# A nanobody on the helical face of a Runella PIN domain protein

The binder covered a mostly helical surface of a PIN domain-containing protein from Runella, where acidic side chains lay beside leucines and a tyrosine. It was a nanobody, a single antibody domain with three variable loops, CDR1 to CDR3. Every structure and outcome described here was inferred by computer prediction, not measured.

Target sequence: MGARYLIDTSGYSRYLDDRLSVESSEFMDSVLEDAPAMCFVVKIELRSFQGDVDREHTIADLVNSSRIIELTDDVIEKTIELRKKAKIKLPDAIIAATAIIHNLTLLSTNDSDFLKVPKLKYKSLNT

Starting nanobody sequence: QVQLQESGGGSVQAGGSLRLSCVASGSSSPISRMDWYRQAPGKQRELVAGIKRIGIAKYGDFVKGRFTISRDNAKNTVYLQMDSLKPEDTAVYYCAATERIDGKLQPPYWGHGTQVTVSS

Folding the sequences together gives this model.
């Protein structure tokens, strides 16, 4: 199950802060138990946050149990294409392009930015 | 069939410490949550602590930082470090494990329980 999904930073942050619905939190549990994909941008953003020791340890475990997807030429070209078509911030465009190129479903709470991306398989964590 | 084996219970003086362990065996699927409950005579069973496979822990209000739950996913084992024990902590402590099968949480499996007795 988890290998089909890519989670953005908002998804992780809301999950860790206990700010998802019960249903969305349980779905995240099921995905995280099965080695989800993680874009390198998300790894950077999560590991850049300075929190208490328990939170930093949890983030390290989440990163270490995920399949990290590095930046590749095809992701770069897709990112450029997406940014020409819509106003999307660079980190979000890289994440969306990664999901498209790797045929993954993106999990996020940032519906406004991602629902407008063509050909993106998207599942909102707000519902 | 998940089978749970608790250990580490016993008698201790107030202020002392005990470490409970629970090993789960026979699981064919990931164990999503492992929990410790306790039940004193004449009282309802209550959550002491729970921990998700990804390491996120929750504690009952009465714990107030005295207990620490941890888990070793490679060994399917959950631990409860109990410090600063009080006579009111006297109870049978039960391990519970919840599998996820095909994305769905299953009813929990329960251990037999281990007695913890704290003397004044």
């Amino acid at each position: 199950m988890g290998a089909r999904y890519l989670i953005d930073t908002s998804g992780y942050s809301r999950y860790l802060d206990d700010r998802l619905s019960v249903e969305s939190s349980e779905f995240m549990d099921s995905v995280l138990e099965d080695a989800p994909a993680m874009c390198f941008v998300v790894k950077i953003e999560l590991r850049s946050f300075q929190g208490d020791v328990d939170r930093e340890h949890t983030i390290a475990d989440l990163v270490n149990s995920s399949r990290i997807i590095e930046l590749t030429d095809d992701v770069i070209e897709k990112t450029i294409e997406l940014r020409k078509k819509a106003k999307i911030k660079l980190p979000d465009a890289i994440i969306a392009a990664t999901a498209i190129i790797h045929n993954l479903t993106l999990l996020s709470t940032n519906d406004s930015d991602f629902l407008k991306v063509p050909k993106l398989k998207y599942k909102s964590l707000n519902t | 069939q998940v089978q749970l084996q608790e250990s580490g219970g016993g008698s201790v003086q107030a202020g002392g410490s005990l470490r409970l362990s629970c090993v789960a065996s026979g699981s064919s699927s990931p164990i999503s949550r492992m929990d410790w409950y306790r039940q004193a005579p004449g009282k309802q069973r209550e959550l002491v602590a729970g921990i998700k496979r990804i390491g996120i822990a929750k504690y009952g209000d009465f714990v107030k930082g005295r207990f620490t739950i941890s888990r070793d996913n490679a060994k399917n084992t959950v631990y409860l470090q109990m410090d600063s024990l009080k006579p009111e902590d006297t109870a049978v402590y039960y391990c519970a494990a919840t599998e996820r099968i095909d994305g769905k949480l299953q009813p929990p499996y329960w251990g037999h329980g281990t007695q913890v007795t704290v003397s004044s």

Residues are numbered sequentially along each chain, not by an antibody scheme. In the starting design, Ser32 of CDR1 hydrogen-bonded to target Glu33. In CDR2, Lys52 formed a salt bridge with target Asp29, Arg53 rested against Glu33, Ile54 lay on target Tyr15, Leu32 and Leu62, and Ile56 also touched Tyr15. Arg100 of CDR3 stretched across target Asp29, Ser30 and Glu33, pairing its charge with Glu33.

Each mutant was built from the best design so far and compared with it. Substitutions were carried forward only where stated.

## The three loops at the target surface

The first mutant changed the binder by S32R, R53G, I54F and I56H, and the predicted outcome for binding was a steep decline. No reliable pose emerged, so the new contacts were unknown. The old residues had touched both target Glu33 and the hydrophobic patch around Tyr15, and the loss could not be assigned to either region.

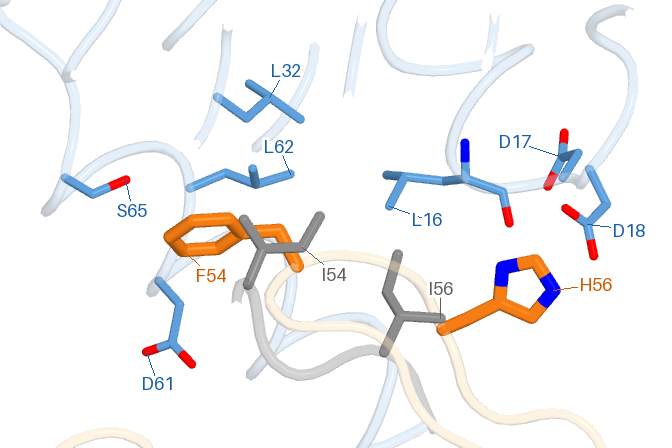
I54F and I56H near target Leu16, Leu32, Asp61 and Leu62, with old side chains gray, new ones orange and target residues blue. Throughout, dashed lines are the polar contacts of just the one model drawn; the discussion ignores those that don't recur across predictions.

Applied to the starting design, I54W and R100G were predicted to disfavor binding. The pose shifted. Trp54 kept target Leu32 and Leu62 but exchanged Tyr15 for Thr58 and Asp61. Gly100 only grazed target Glu33, with no charge to form a salt bridge, and binder Arg53 also left that glutamate. The larger ring may have displaced the loop, or the missing charge may have outweighed the new packing.

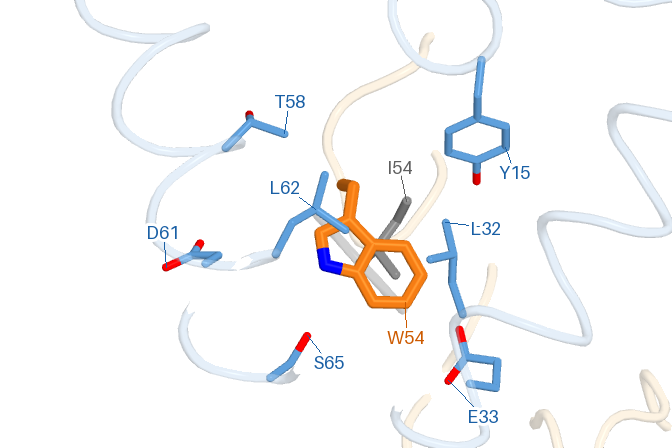
I54W among target Tyr15, Leu32, Thr58, Asp61 and Leu62.

The binder was altered by R53E, I54V, I56L and R100S, and its modelled grip was greatly loosened. The complex could not be placed with confidence. Although positions 54 and 56 stayed hydrophobic, both arginines beside target Glu33 were gone, and one had become an acid. Charge repulsion was a plausible contributor.

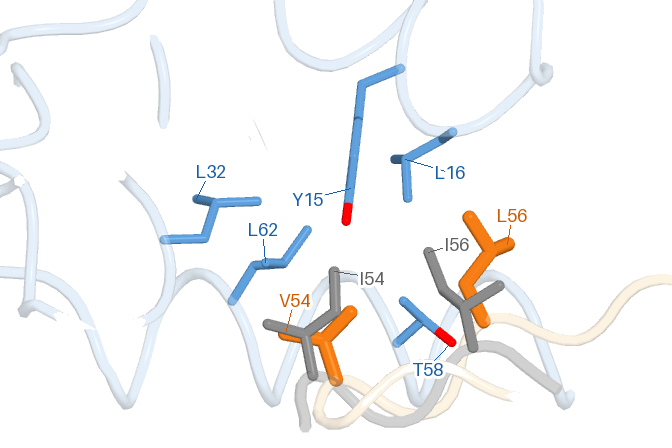
I54V and I56L beside target Tyr15, Leu16, Leu32 and Leu62.

When S32N and R100N were made, predicted binding went down sharply, again without a dependable pose. Serine's hydrogen bond and arginine's salt bridge had both gone to target Glu33. Asparagine can donate hydrogen bonds, but it is bulkier than serine and lacks arginine's reach and charge, so it may have been a poor stand-in at either site.

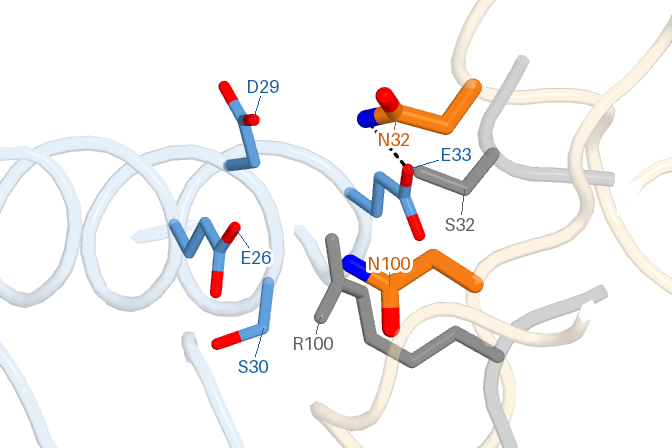
R100N and S32N near target Asp29, Ser30 and Glu33.

## CDR1 and its neighbors

A single substitution, I31M, was made in the binder, and the computed outcome was an improvement. Neither isoleucine nor methionine made lasting contact with the target, but binder Arg53 gained a salt bridge with target Glu33. The effect was presumably indirect, perhaps through the way the loops settled together. This mutant became the best design so far.

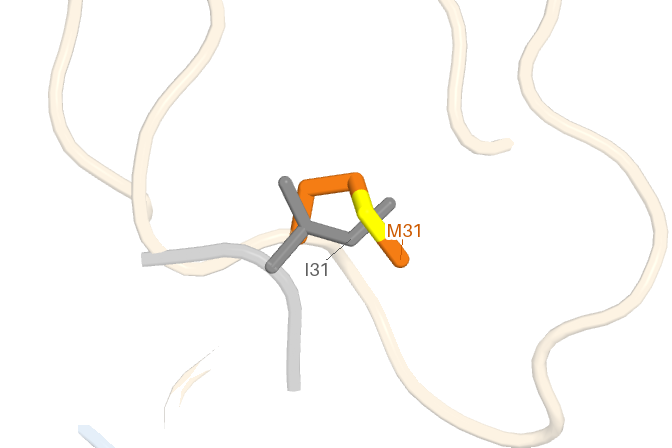
I31M, with no target residue close enough to be drawn.

Applied to that design, S32G, R53E, I54T and R100Q strongly disfavored predicted binding, and no convincing pose was found. The substitutions removed the hydroxyl and both positive charges that had engaged target Glu33. They also put a polar threonine where isoleucine had met the target's leucines. Any of these could have contributed.

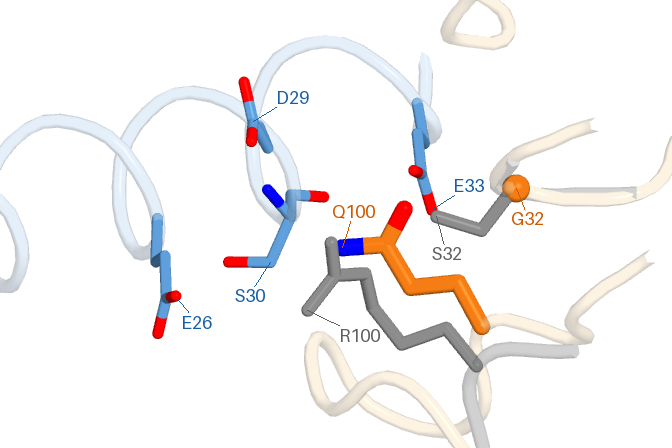
R100Q and S32G near target Asp29, Ser30 and Glu33, with the mutant laid onto the earlier design's pose.

The binder was next altered by S32N, R53G, I54F and I56G, which loosened its predicted grip considerably. In a shifted pose, Asn32 still hydrogen-bonded to target Glu33. Phe54 lay against target Leu32, Asp61 and Leu62, with its backbone hydrogen-bonded to Tyr15. Neither glycine held the target, however, and Arg53's salt bridge and its hydrogen bond to the Glu33 backbone were gone. The remaining contacts apparently did not make up the difference.

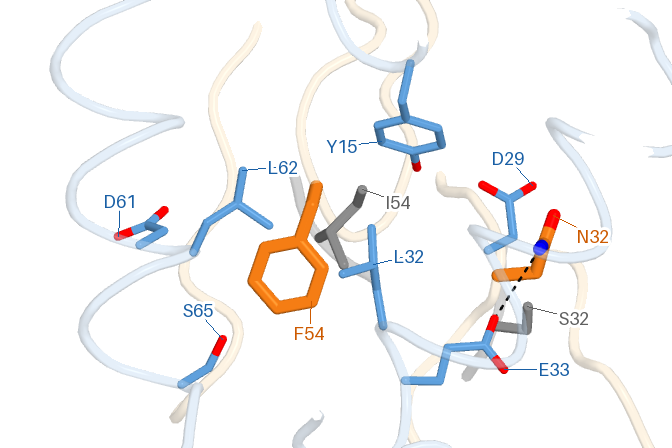
I54F and S32N near target Tyr15, Leu32, Glu33 and Leu62.

## CDR2 and the surface around Tyr15 and Leu62

With R33Q, I54V, I56G and T98S in the binder, predicted binding went up. Val54 kept target Leu32 and Leu62 but no longer reached Tyr15, and Gly56 gave up Tyr15 to brush Thr58. Binder positions 33 and 98 had no persistent target contact before or after. Meanwhile, Arg100 gained a salt bridge with target Asp29. A trimmer CDR2 may have let the charged groups seat better, though no single substitution could be credited. All four were carried into the best design so far.

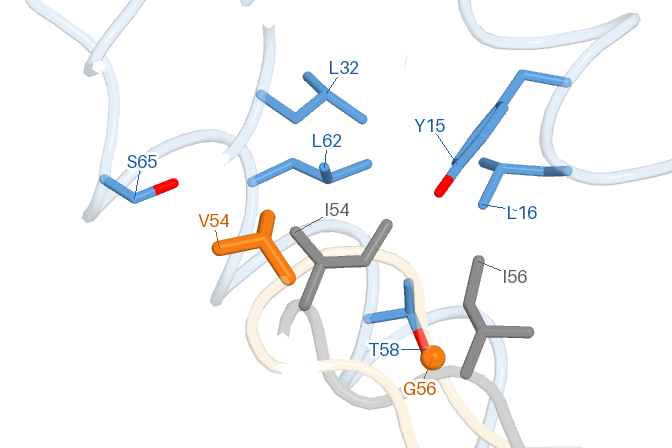
I54V and I56G beside target Tyr15, Leu32, Thr58 and Leu62.

The binder was then changed by G56Y, and the predicted outcome was a decline. Whereas glycine had scarcely met target Thr58, tyrosine pressed against Thr58 and Leu16 and hydrogen-bonded to the Leu16 backbone. These added contacts did not explain the result. Possibly the loop benefited from glycine's small size or backbone freedom.

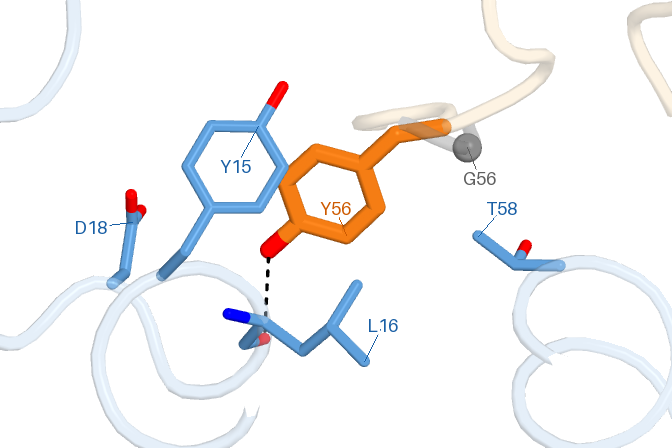
G56Y beside target Tyr15, Leu16, Asp18 and Thr58.

Applied to the best design so far, Y59G disfavored binding in the prediction. Binder Tyr59 had only skimmed target Asp54, and glycine made no lasting contact. So small a loss hardly accounted for the decline, and the ring may instead have supported the nanobody's own structure.

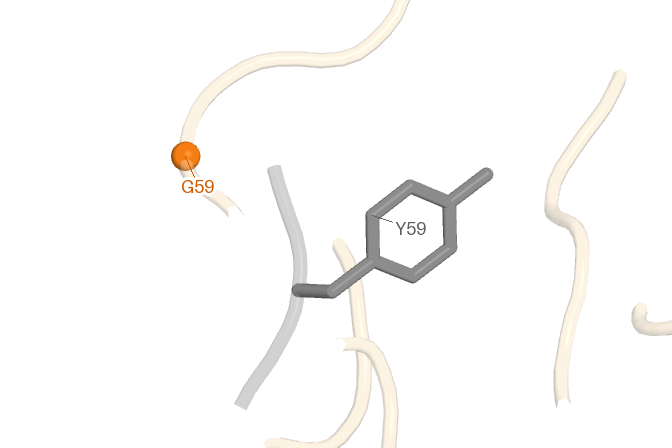
Y59G, with the old binder laid onto the new pose and no target residue near enough to be drawn.

Altering the binder by S32F, R53L, V54I and K58D greatly weakened its modelled grip and left the pose uncertain. Binder Lys58 had not held the target, and isoleucine at 54 had been accommodated before. Suspicion therefore fell on the two hydrophobic side chains that replaced polar partners of target Glu33, although the added negative charge could also have mattered.

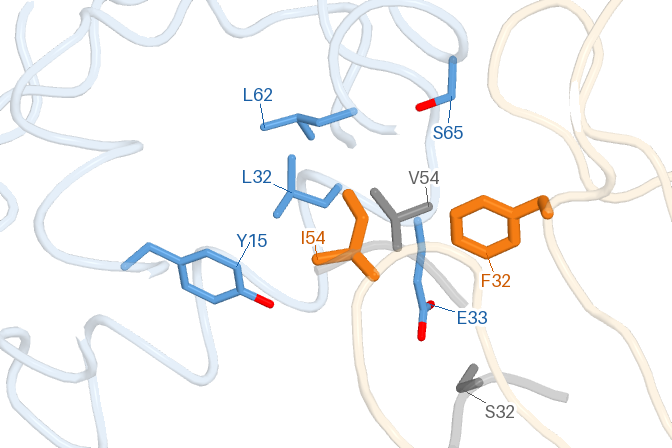
V54I and S32F near target Tyr15, Leu32, Glu33 and Leu62.

When V54F and G55N were made, computed binding went up. Phe54 retained valine's contacts with target Leu32 and Leu62 and extended to Glu33 and Asp61. Gly55 had only grazed the surface, but Asn55 nestled against target Tyr15 and Leu16 and hydrogen-bonded to Asp18 and the Tyr15 backbone. Asn73 of the binder's framework also gained a hydrogen bond to target Asp61, while Lys52 lost one to Tyr15 and Arg100 packed less against Glu33.

The ring and the amide seemed to suit a hydrophobic patch with a polar rim, though their effects were not separated. Phe54 had earlier appeared in much poorer mutants, but those had also replaced Ser32 and Arg53. Both substitutions joined the best design so far.

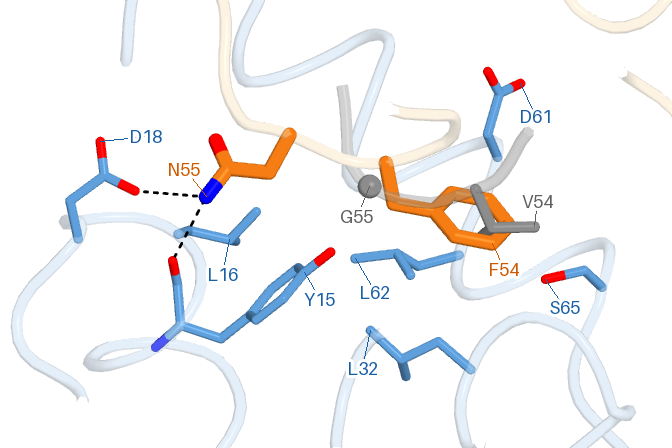
V54F and G55N among target Tyr15, Leu16, Asp18, Leu32, Asp61 and Leu62.

## Glu33 and the loops around it

The binder was changed by S32R and R53H, and the expected outcome for binding was a severe decline. No trustworthy pose was obtained. Moving the arginine did not appear to preserve the hold on target Glu33: it was far larger than the serine it replaced, while histidine at 53 was shorter than arginine and would be mostly uncharged.

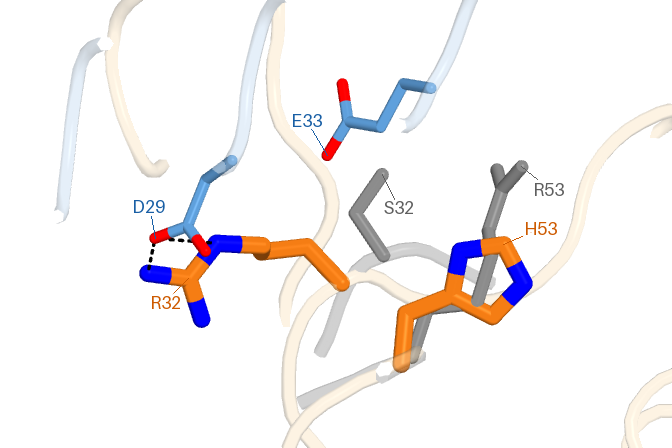
S32R and R53H beside target Asp29 and Glu33.

Applied alone, S32I strongly disfavored predicted binding. Isoleucine touched target Glu33 but could not hydrogen-bond to it. Binder Arg53 abandoned Glu33 for a salt bridge with target Asp61, and Phe54 lost Glu33 while gaining Thr58. This mutant isolated position 32, and it suggested that the small serine both bonded to the glutamate and left room for its neighbors to reach it.

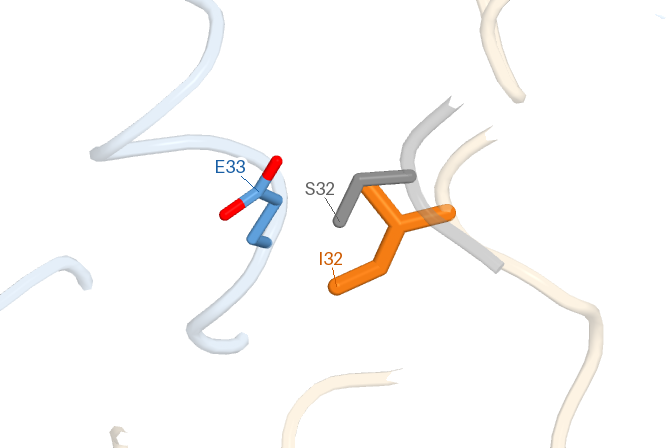
S32I beside target Glu33.

The binder was altered by Q33R, R53L, F54I and N55G, and its predicted grip was loosened. Leu53 lay against target Glu33 without a salt bridge, Ile54 held only target Leu32, and Gly55 lost asparagine's hydrogen bonds. Binder Arg33, like the glutamine before it, made no steady contact. Asn73's bond to target Asp61 and Arg100's salt bridge with Asp29 also disappeared. Lys52 regained Tyr15 and Arg100 packed against Glu33 again, but this seemingly did not offset the losses.

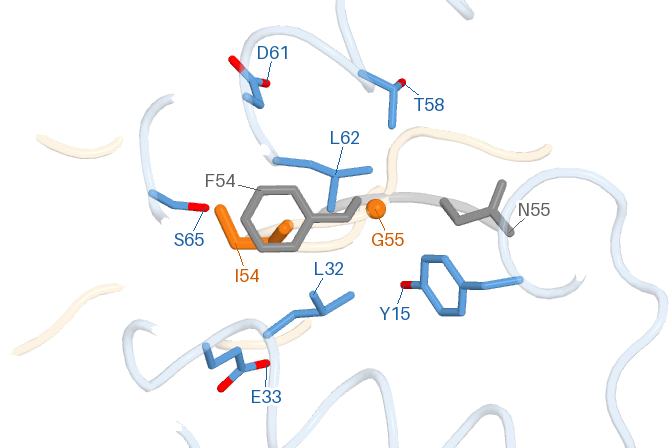
F54I and N55G near target Tyr15, Leu32, Asp61 and Leu62.

With S32K and R53Y, modelled binding fell a long way. Both new side chains leaned on target Glu33, but the hydrogen bond and salt bridge were gone, despite lysine's positive charge. Further off, binder Asn55 lost target Leu16 and Asp18, and Asn73 lost Asp61. Crowding at the glutamate may have disturbed the rest of the interface.

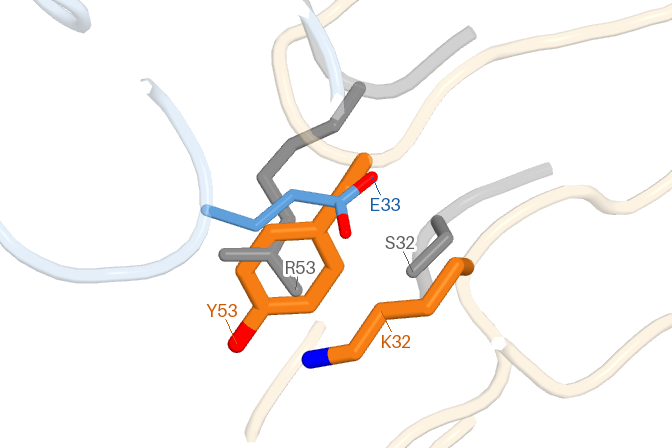
R53Y and S32K beside target Glu33.

The binder was changed by S32H, R53K, F54V and N55G, and the predicted outcome was a large decline, with no well-defined pose. Valine and glycine had served at 54 and 55 in an earlier best design. Reverting to them probably cost something, but the size of the drop hinted that histidine and lysine were also poor replacements beside target Glu33.

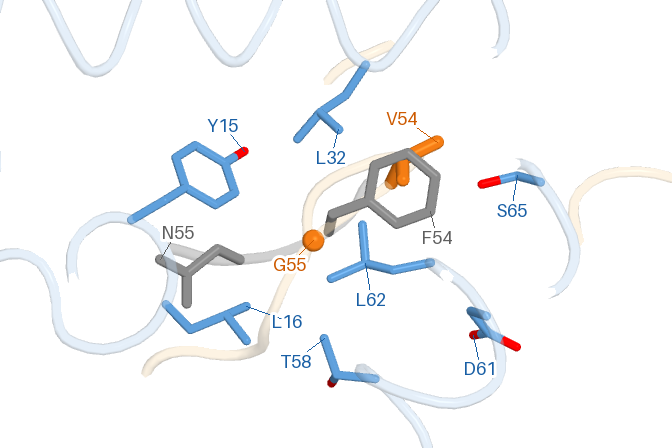
F54V and N55G near target Tyr15, Leu16, Leu32 and Leu62.

Applied to the best design so far, S32T, R53K, N55G and R100L were predicted to disfavor binding heavily. Thr32 kept the hydrogen bond to target Glu33 and Lys53 kept the salt bridge, although Lys53 and Phe54 no longer packed against it. Leu100 covered target Asp29, Ser30 and Glu33 but could form neither of arginine's salt bridges, and Gly55 merely brushed Thr58. Conservative replacements at 32 and 53 were thus not enough when these other polar contacts were removed.

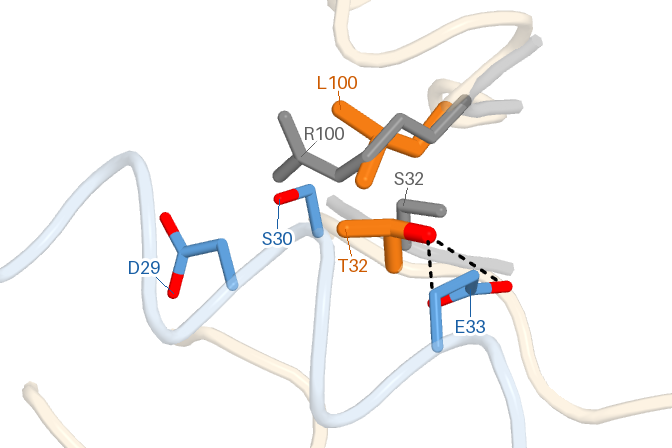
R100L and S32T near target Asp29, Ser30 and Glu33.

## What this surface favors in a binder

The best design overall carried I31M, R33Q, I54F, G55N, I56G and T98S relative to the start. It was predicted to bind far better than the starting nanobody, and its interface was modelled with confidence.

Final nanobody sequence: QVQLQESGGGSVQAGGSLRLSCVASGSSSPMSQMDWYRQAPGKQRELVAGIKRFNGAKYGDFVKGRFTISRDNAKNTVYLQMDSLKPEDTAVYYCAASERIDGKLQPPYWGHGTQVTVSS

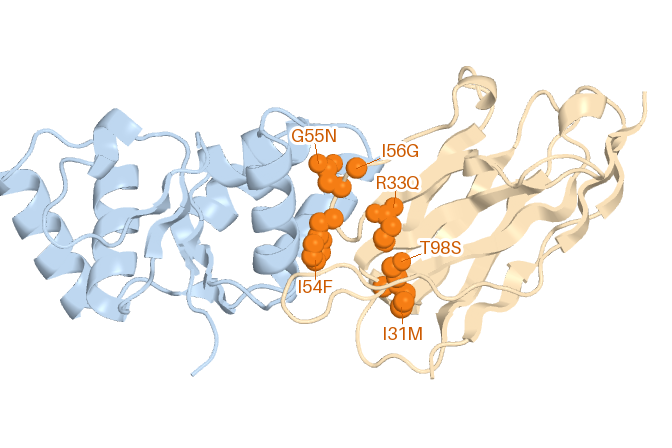
The whole final complex, with the target pale blue, the binder pale orange and side chains that differ from the start as orange spheres.

At the acidic part of the target, the predictions favored a small hydroxyl and long, positively charged side chains. Binder Ser32 hydrogen-bonded to Glu33, Arg53 formed a salt bridge with it, and Arg100 bridged both Glu33 and Asp29. Lys52, never varied, paired with Asp29 and hydrogen-bonded to Ser25. Every mutant that replaced Ser32, Arg53 or Arg100 fared worse, although only Ser32 was tested alone.

Over target Leu32 and Leu62, the predictions favored a hydrophobic residue at binder position 54. The best combination was phenylalanine there with asparagine at 55, whose amide reached Asp18 and the Tyr15 backbone, while framework Asn73 bonded to Asp61. Glycine was preferred to tyrosine at 56, and Met31 and Tyr59 helped despite little or no direct contact.

The predictions argued against bulk at position 32, against neutral or acidic replacements for the arginines facing Asp29 and Glu33, and against assuming that more contact means a better design.